Designing a minibinder for the edge strand and helix of a DUF2442 domain protein

The target is a bacterial DUF2442 domain-containing protein, and the site asks for several kinds of chemistry at once. One side offers a strand, Ile11 to Ser14, whose backbone can pair with a strand from a binder. Beside it lie greasy and aromatic side chains: Phe15, Leu50, Phe51 and Ile53. Charges of both signs are threaded through this surface, with Asp45, Glu12 and Glu52 close to Lys46, Lys56 and Lys64, and His49 sits among them. A binder has to cover the greasy parts without leaving the charged ones badly matched. Every structure and every outcome described here is computed from a modelled interface, not measured at the bench.

Target sequence: MNTAFDNISIIEVSFPKDKIEVTLSDGRSVAVPLSWFPKLSQAPDKELHLFEISPKGYGIHWPKLDEDISIKSFI

The starting binder is a minibinder of 73 residues. Its first strand pairs with the target's strand, while its first helix lies over Leu50, Glu52 and Ile53.

Starting binder sequence: QNLSRGEYQIRQGIEQDENGKYILRITVTPPEYSPEFERELRETGRRTLRRFAPDAKSEEQLELEVDIEKLNQ

Predicted complex (target, then binder):
């Protein structure tokens, strides 16, 4: 079940100015520009902020935007 | 004085206490508050908790904390 990539999960998500930042279970924090994800970048703030961290922290899902981002986007 | 708008608009963090209880903490500093937004935020929080801890046998093993910080201006 656990590979090297499966041992790392998203445990925290936030939106610093014009970025999306995740904290990973290994202690790293990674922030990338929201502009890398056009649907998120163009979303109303309310819909952007309504997100769900997926099972075991492998991704982030936005139900109102029907958008998913894999943890691999941050590693 | 500068407001910390962009860095603290919303933050969700998942932690587990010493007894194995999952706690989802959501901190929000909305520029505009509404009860509908809070209701939807709590709904997504409950879904996140159940996705993280699918084996939880009771609600005592799950806790949702929502802290809506209002600006003093």
């Amino acid at each position: 079940m656990n590979t090297a990539f499966d041992n790392i999960s998203i445990i925290e998500v936030s939106f610093p100015k014009d970025k999306i930042e995740v904290t990973l279970s290994d202690g790293r924090s990674v922030a990338v520009p929201l502009s890398w994800f056009p649907k998120l970048s163009q979303a109303p703030d309310k819909e952007l902020h309504l997100f769900e961290i997926s099972p075991k922290g492998y991704g982030i899902h936005w139900p109102k935007l029907d958008e998913d981002i894999s943890i691999k986007s941050f590693i | 004085q500068n407001l910390s708008r962009g860095e603290y608009q919303i933050r969700q963090g998942i932690e587990q206490d010493e007894n194995g209880k999952y706690i989802l903490r959501i901190t929000v500093t909305p520029p505009e508050y509404s009860p509908e937004f809070e209701r939807e935020l709590r709904e997504t929080g409950r879904r996140t908790l159940r996705r993280f801890a699918p084996d939880a046998k009771s609600e005592e093993q799950l806790e949702l904390e929502v802290d809506i910080e209002k600006l003093n201006q």

The first variant makes the swaps Ile10Phe and Gln12Asn on the binder's first strand and Arg51Glu on its first helix. Together they are predicted to diminish binding, so the starting design stays the running best. In that design, Ile10 lies against the target's Phe15, His49 and Phe51; Gln12 pairs backbone to backbone with Val13 and covers Phe51; Arg51 forms a salt bridge with Glu52 and rests on Pro55. The model finds no dependable docked arrangement for the variant, so its new contacts cannot be read. A likely contributor is Glu51, which would set a negative charge near the target's negative Glu52.

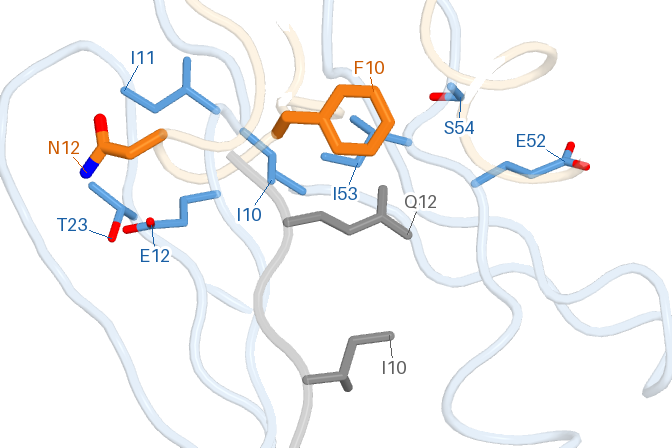
Ile10Phe and Gln12Asn laid onto the earlier design's pose, with the old side chains gray, the new ones orange and target residues including Ile11, Glu12 and Ile53 blue. Here and below, any dashes link polar atoms that lie close in one sampled model; the text follows the consensus of the predictions, so the two can differ.

Three helix swaps come next: Leu41Phe, Arg51Leu and Phe52Ile. Computed binding goes down, and the starting design is kept. Before the change, Leu41 covers the target's Leu50, Arg51 pairs with Glu52, and Phe52 lies over Ile53, Lys56 and Gly57. Again the variant has no trustworthy pose. Leu51 carries no charge to answer Glu52, which may be part of the loss, though the three swaps are not separated.

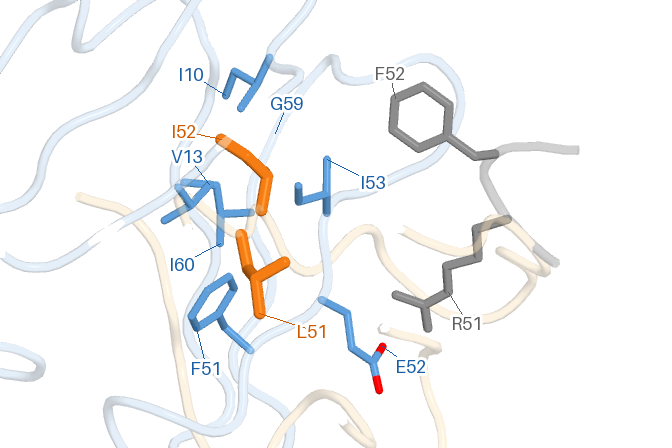
Arg51Leu and Phe52Ile laid onto the earlier design's pose, near target residues Glu52, Ile53 and Phe51.

The next variant is a single swap, Phe37Tyr, on the helix. It is predicted to be beneficial, and Tyr37 is carried forward in a new running best. Phe37 rests on the target's Lys46 and Leu50. Tyr37 keeps Lys46, gives up its contact with Leu50, and gains a hydrogen bond to His49. The likely reason is that tyrosine keeps the aromatic ring and adds a polar hydroxyl. Because nothing else changes, the gain belongs to this swap.

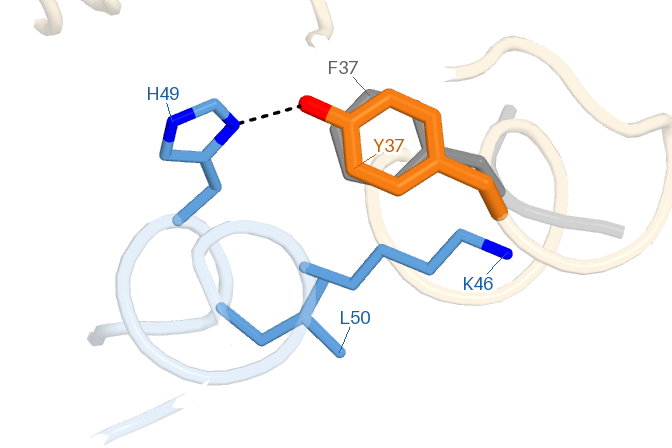
Phe37Tyr, with target residues Lys46, His49 and Leu50.

Gln12Asn is then paired with Tyr37Phe, which restores the original residue at 37. The pair is predicted to be strongly harmful, and Tyr37 and Gln12 both stay. In the running best, Gln12 covers the target's Phe51 beside its backbone pairing with Val13, while Tyr37 holds Lys46 and His49. No reliable pose emerges for the variant. Phe37 has no hydroxyl to bond with His49, which probably costs something, but the share owed to Asn12 is unknown.

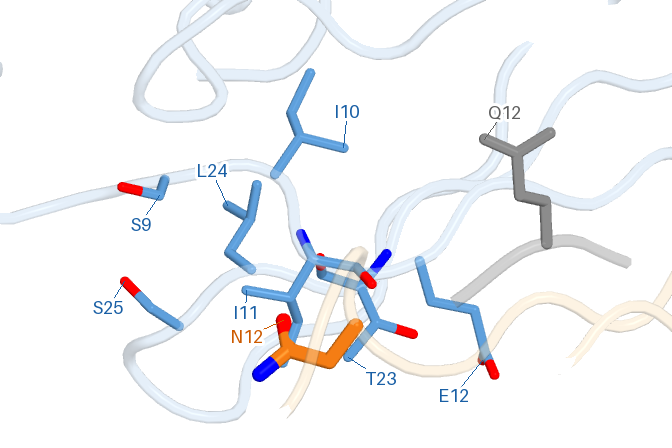
Gln12Asn laid onto the earlier design's pose, near target residues Ile10, Ile11 and Glu12.

Another variant joins Gln9Glu and Arg11Lys on the first strand with Val28Ala on the second. Computed binding goes down sharply, and the running best is unchanged. There, Gln9 only grazes the target's Phe15 and His49, Arg11 lies along Glu12 and Ser14, and Val28 rests on His49. The model gives no firm placement after the swaps. Alanine is smaller than valine and may cover His49 less well, but the contacts do not account for so large a fall.

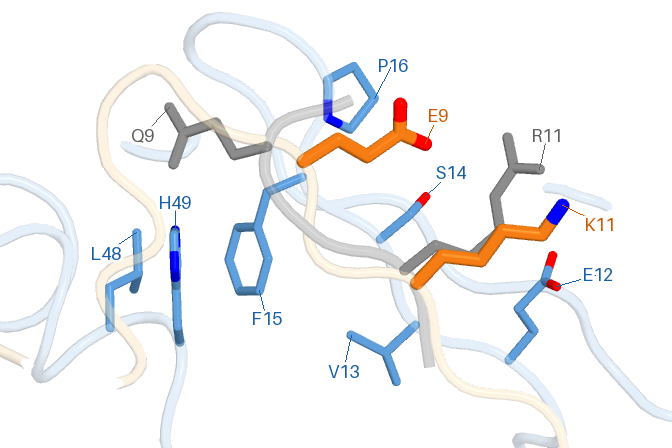
Arg11Lys and Gln9Glu laid onto the earlier design's pose, near target residues Glu12, Ser14, Phe15 and His49.

Three neighbours on the first strand change together in the following variant: Ile10Met, Arg11Lys and Gln12Met. It is predicted to boost binding, and all three swaps are carried forward. Met10 still covers the target's Phe15, His49 and Phe51, and now also pairs with Phe15 backbone to backbone. Lys11 stays against Glu12 and Ser14. Met12 keeps its backbone pairing with Val13 and its cover of Phe51, and reaches Ile53 as well. Methionine's long, greasy side chain plausibly suits this patch, though the gain cannot be assigned to any one swap.

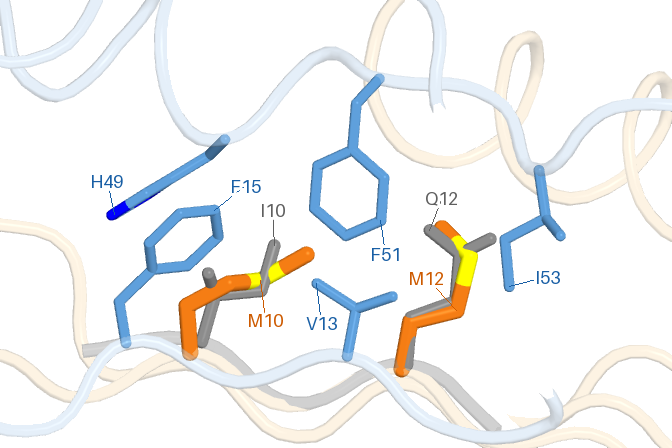
Ile10Met and Gln12Met, with target residues Val13, Phe15, His49, Phe51 and Ile53.

On the helix, Tyr37Phe is now combined with Thr44Ser. The combination is predicted to be severely deleterious, and the running best keeps Tyr37 and Thr44. This time the contacts can be read. Phe37 still rests on the target's Lys46 but loses both its packing on His49 and its hydrogen bond there. Ser44 gives up Thr44's contacts with Leu50 and Glu52, while its side chain gains a hydrogen bond to the backbone of Phe51. The missing hydroxyl at 37 is again a reasonable suspect, with Ser44 as a possible partner in the loss.

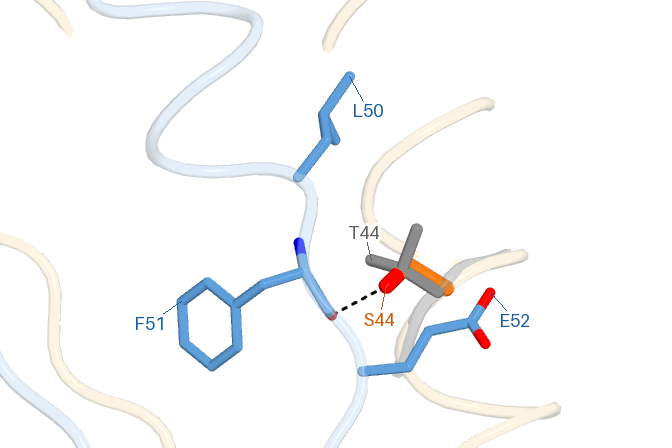
Thr44Ser, with target residues Leu50, Phe51 and Glu52.

The next set spans three parts of the binder: Gln9Glu on the first strand, Pro30Val on the second and Phe52Tyr on the helix. Computed binding goes up, and the set joins the running best. Tyr52 stays against the target's Ile53 and Gly57, and its side chain adds a hydrogen bond to the backbone of Ile10. Glu9 merely brushes His49, and Val30 loses a faint touch on that same residue. Elsewhere, Thr44 now meets Phe51, while Met10 loses its backbone pairing with Phe15 and Pro31 its contact with Asp45. Tyrosine's added hydroxyl offers the plainest explanation, but the swaps are not tested apart.

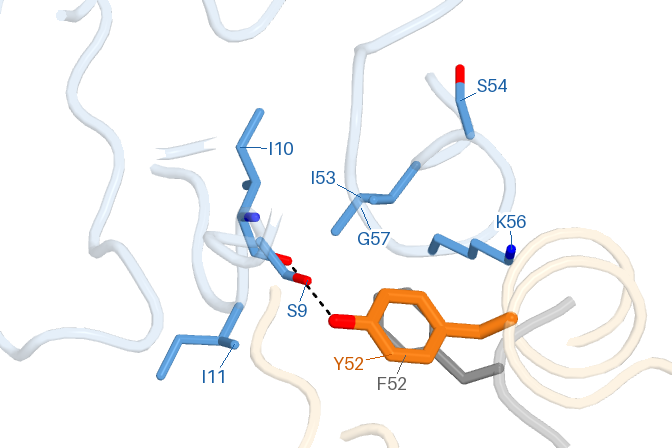
Phe52Tyr, with target residues Ile10, Ile53 and Gly57.

Two acidic residues are shortened in the variant with Glu7Asp and Glu9Asp, which also carries Leu41Val on the helix. It is predicted to be harmful, and none of the three is kept. Val41 only skims the target's Leu50, which Leu41 had covered properly; its smaller side chain probably explains that. Asp7 loses a light touch on Asp45, and Asp9 still grazes His49. Lys11 gains a salt bridge with Glu12, yet Tyr8 loses its packing on His49 and Tyr37 its hydrogen bond there.

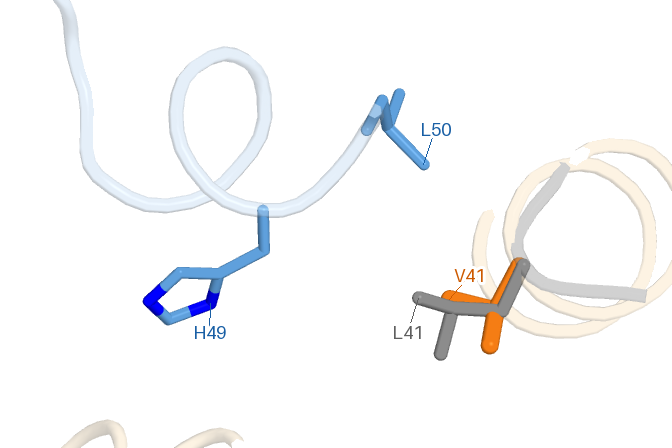
Leu41Val, with target residues His49 and Leu50.

Lys11Arg, Met12Asn and Arg51Lys make up the next variant. Predicted binding is greatly diminished, and the running best stands. In it, Lys11 lies along the target's Glu12 and Ser14, Met12 covers Phe51 and Ile53, and Arg51 pairs with Glu52 and touches Pro55. The variant's pose is too uncertain to read. Positions 11 and 51 keep their positive charge, so the clearest chemical change is at 12, where small, polar asparagine is a poor match for greasy neighbours.

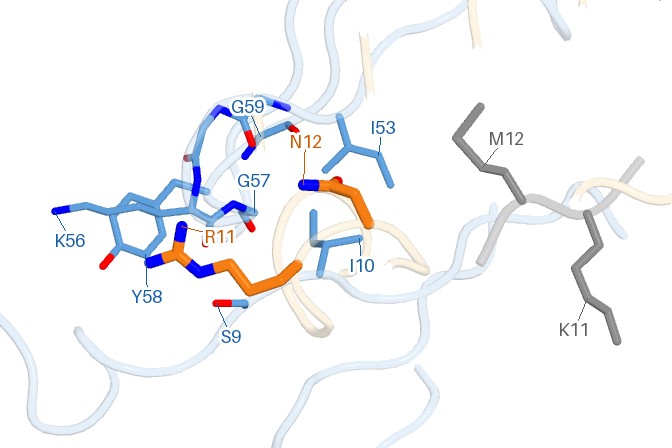
Met12Asn and Lys11Arg laid onto the earlier design's pose, near target residues Ile53, Pro55 and Lys56.

Both swaps in the next variant, Val28Ala and Thr29Ile, fall on the second strand. They are predicted to be helpful and are carried forward together. Neither position has a lasting contact with the target before or after the change, so the contacts do not explain the gain. Val28Ala also appears in the earlier losing set with Gln9Glu and Arg11Lys, a reminder that a swap's effect can depend on its background and its companions.

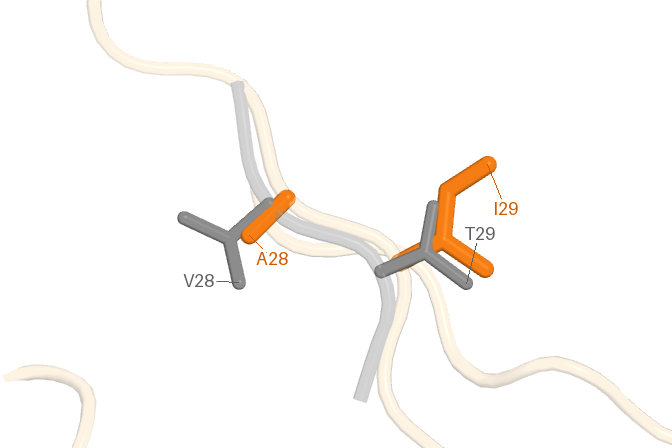
Val28Ala and Thr29Ile, with no target residue close enough to be drawn.

Thr44Ala and Arg46Met on the helix are next tried with Glu65Arg on the third strand. The trio is predicted to be neutral, and the running best is left as it was. Thr44 lightly touches the target's Leu50 and Phe51; Ala44 lightly touches Phe51 and Glu52. Leu41 settles more firmly on Leu50. Residues 46 and 65 have no lasting contact with the target in either version, which fits the small effect.

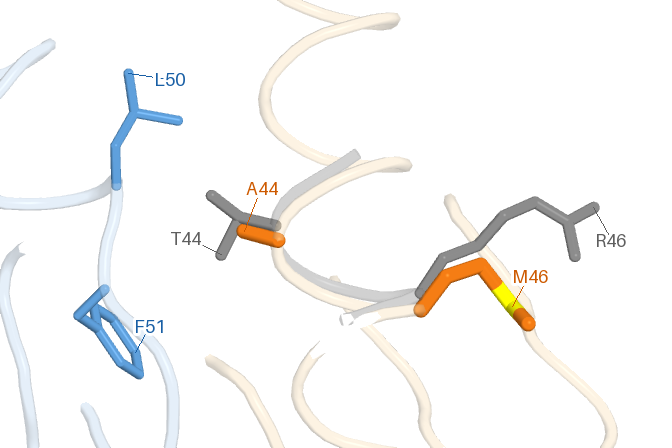
Thr44Ala and Arg46Met, with target residues Leu50 and Phe51.

Glu65Arg is then made alone. Computed binding is essentially unchanged, and Glu65 remains in the running best. Neither side chain meets the target. Even a full reversal of charge probably matters little at a position this far from the interface.

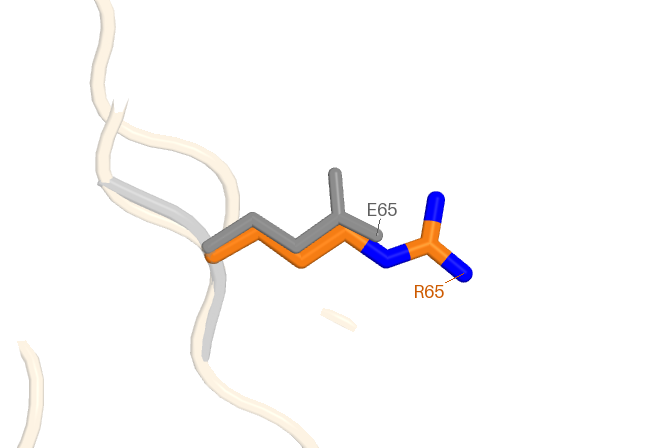
Glu65Arg, with no target residue close enough to be drawn.

Thr44Ala returns beside Leu3Pro, in a loop near the start of the chain, and Asp67Val on the third strand. This variant is predicted to be harmless, with no real gain, so it is not adopted. Ala44 again makes only light contact, with the target's Phe51 and Glu52, while Tyr37 and Leu41 both come to rest on Leu50. Residues 3 and 67 stay clear of the target. Thr44 touches its neighbours so lightly that trimming it plausibly costs little.

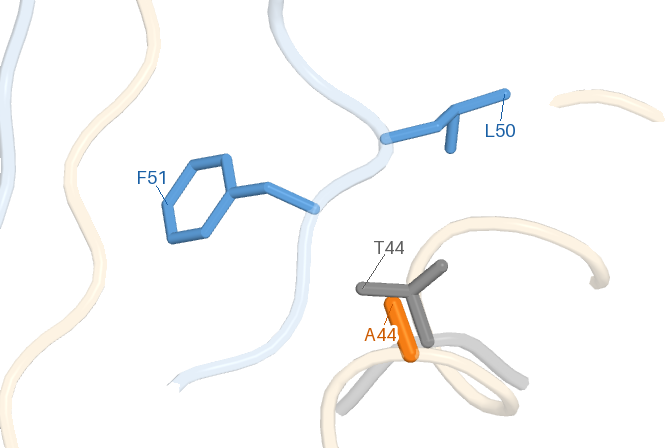
Thr44Ala, with target residues Leu50 and Phe51.

The variant that follows carries Tyr8Lys, Glu9Val and Met12Phe, all at or near the first strand. It is predicted to be highly deleterious, and the running best holds. There, Tyr8 makes a hydrogen bond to the target's Asp45 through its own backbone and lies against Asp45 and Lys46. Glu9 barely reaches His49, and Met12 covers Phe51 and Ile53. No pose for the variant can be trusted. Lysine lacks the aromatic ring that Tyr8 lays on this spot, one possible cause among three.

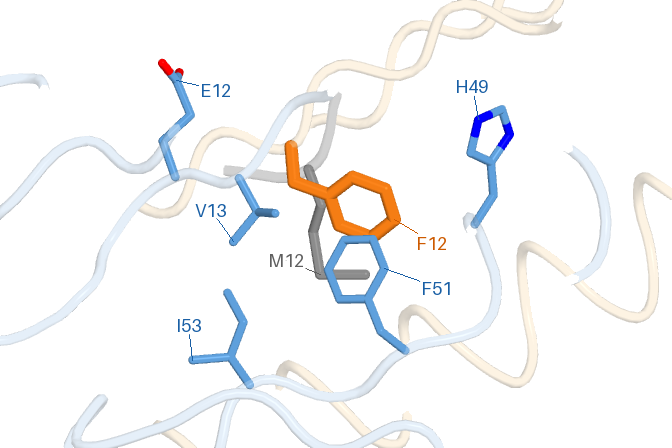
Met12Phe laid onto the earlier design's pose, near target residues Val13, Phe51 and Ile53.

Arg5Glu, in the loop before the first strand, is combined with Tyr37Gln and Thr48Ile on the helix. Computed binding drops heavily, and all three original residues stay. In the running best, the Arg5 side chain bonds to the backbone of the target's Leu40, Ser41 and Ala43 and forms a salt bridge with Asp45. Tyr37 holds Lys46 and His49, and the Thr48 side chain bonds to the backbone of Ile53. The variant yields no dependable contacts. Glu5 would bring negative charge towards Asp45, a likely source of trouble, though the other swaps may add to it.

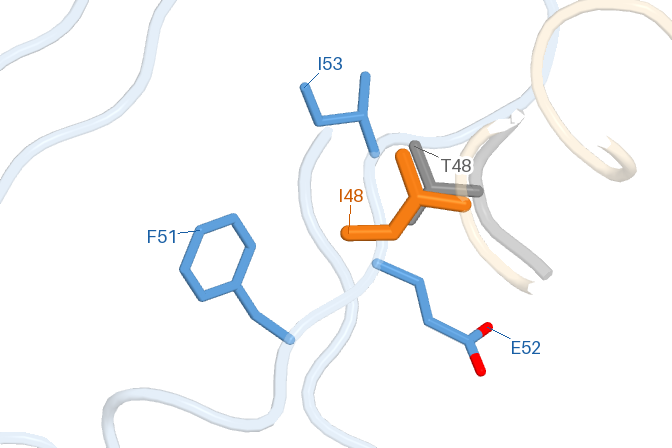
Thr48Ile, with target residues Phe51, Glu52 and Ile53.

Glu9Gln and Met12Gly on the first strand are joined by Arg47Ala on the helix. The set is predicted to be very harmful, and the running best is not replaced. Met12 covers the target's Phe51 and Ile53, and Arg47 packs on Glu52 and forms a salt bridge with it; Glu9 is only a light neighbour of His49. The model cannot place the variant with confidence. Glycine has no side chain to cover the greasy patch, and alanine has no charge for Glu52, so either could contribute.

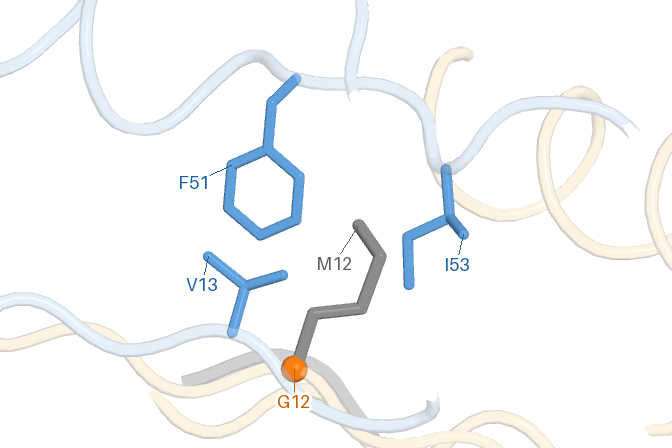
Met12Gly, with target residues Val13, Phe51 and Ile53.

The overall best is therefore the design that carries Gln9Glu, Ile10Met, Arg11Lys, Gln12Met, Val28Ala, Thr29Ile, Pro30Val, Phe37Tyr and Phe52Tyr. It is predicted to bind far better than the starting design, and its modelled interface is a confident one.

Final binder sequence: QNLSRGEYEMKMGIEQDENGKYILRITAIVPEYSPEYERELRETGRRTLRRYAPDAKSEEQLELEVDIEKLNQ

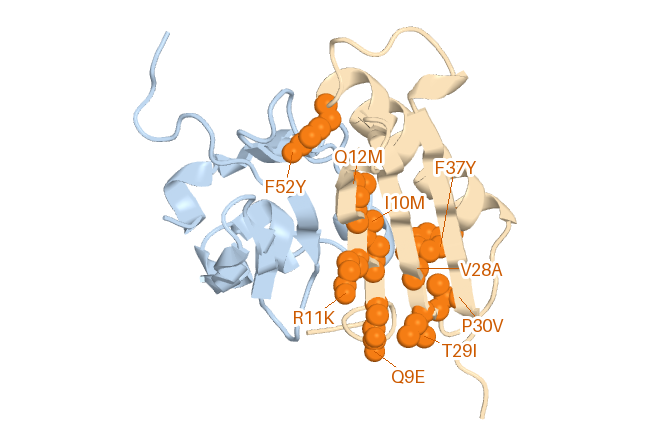
The whole final complex, with the target pale blue, the binder pale orange and the side chains that differ from the start shown as orange spheres.

The predictions favor a binder that pairs its first strand with the target's edge strand and lays its first helix across Lys46 to Ile53. Position 37 gives the clearest lesson: tyrosine, which rests on Lys46 and bonds to His49, beats phenylalanine when tested alone. At 12, a long, greasy methionine against Phe51 and Ile53 is favored; asparagine, phenylalanine and glycine all appear in losing sets, though never alone. Methionine also serves at 10, and tyrosine at 52, each from a winning set whose credit is shared.

Positive charge looks valuable where the target is acidic: arginine at 5 for Asp45, and at 47 and 51 for Glu52. Every replacement tried at these positions loses, including lysine at 51, but always in company. Leucine at 41 seems the right size for Leu50, and threonine at 48 is worth keeping for its bond to the backbone of Ile53, with the same caution. Glu40, which pairs with Lys64, is never varied, so its importance is untested.

Other positions look more forgiving. Alanine at 44 is tolerated in mixed sets, and arginine at 65 is neutral on its own. The second strand can influence the prediction without touching the target, for reasons the contacts do not show. What the predictions advise against is negative charge facing Asp45 or Glu52, small or polar side chains over Phe51 and Ile53, and the loss of the tyrosine hydroxyl near His49.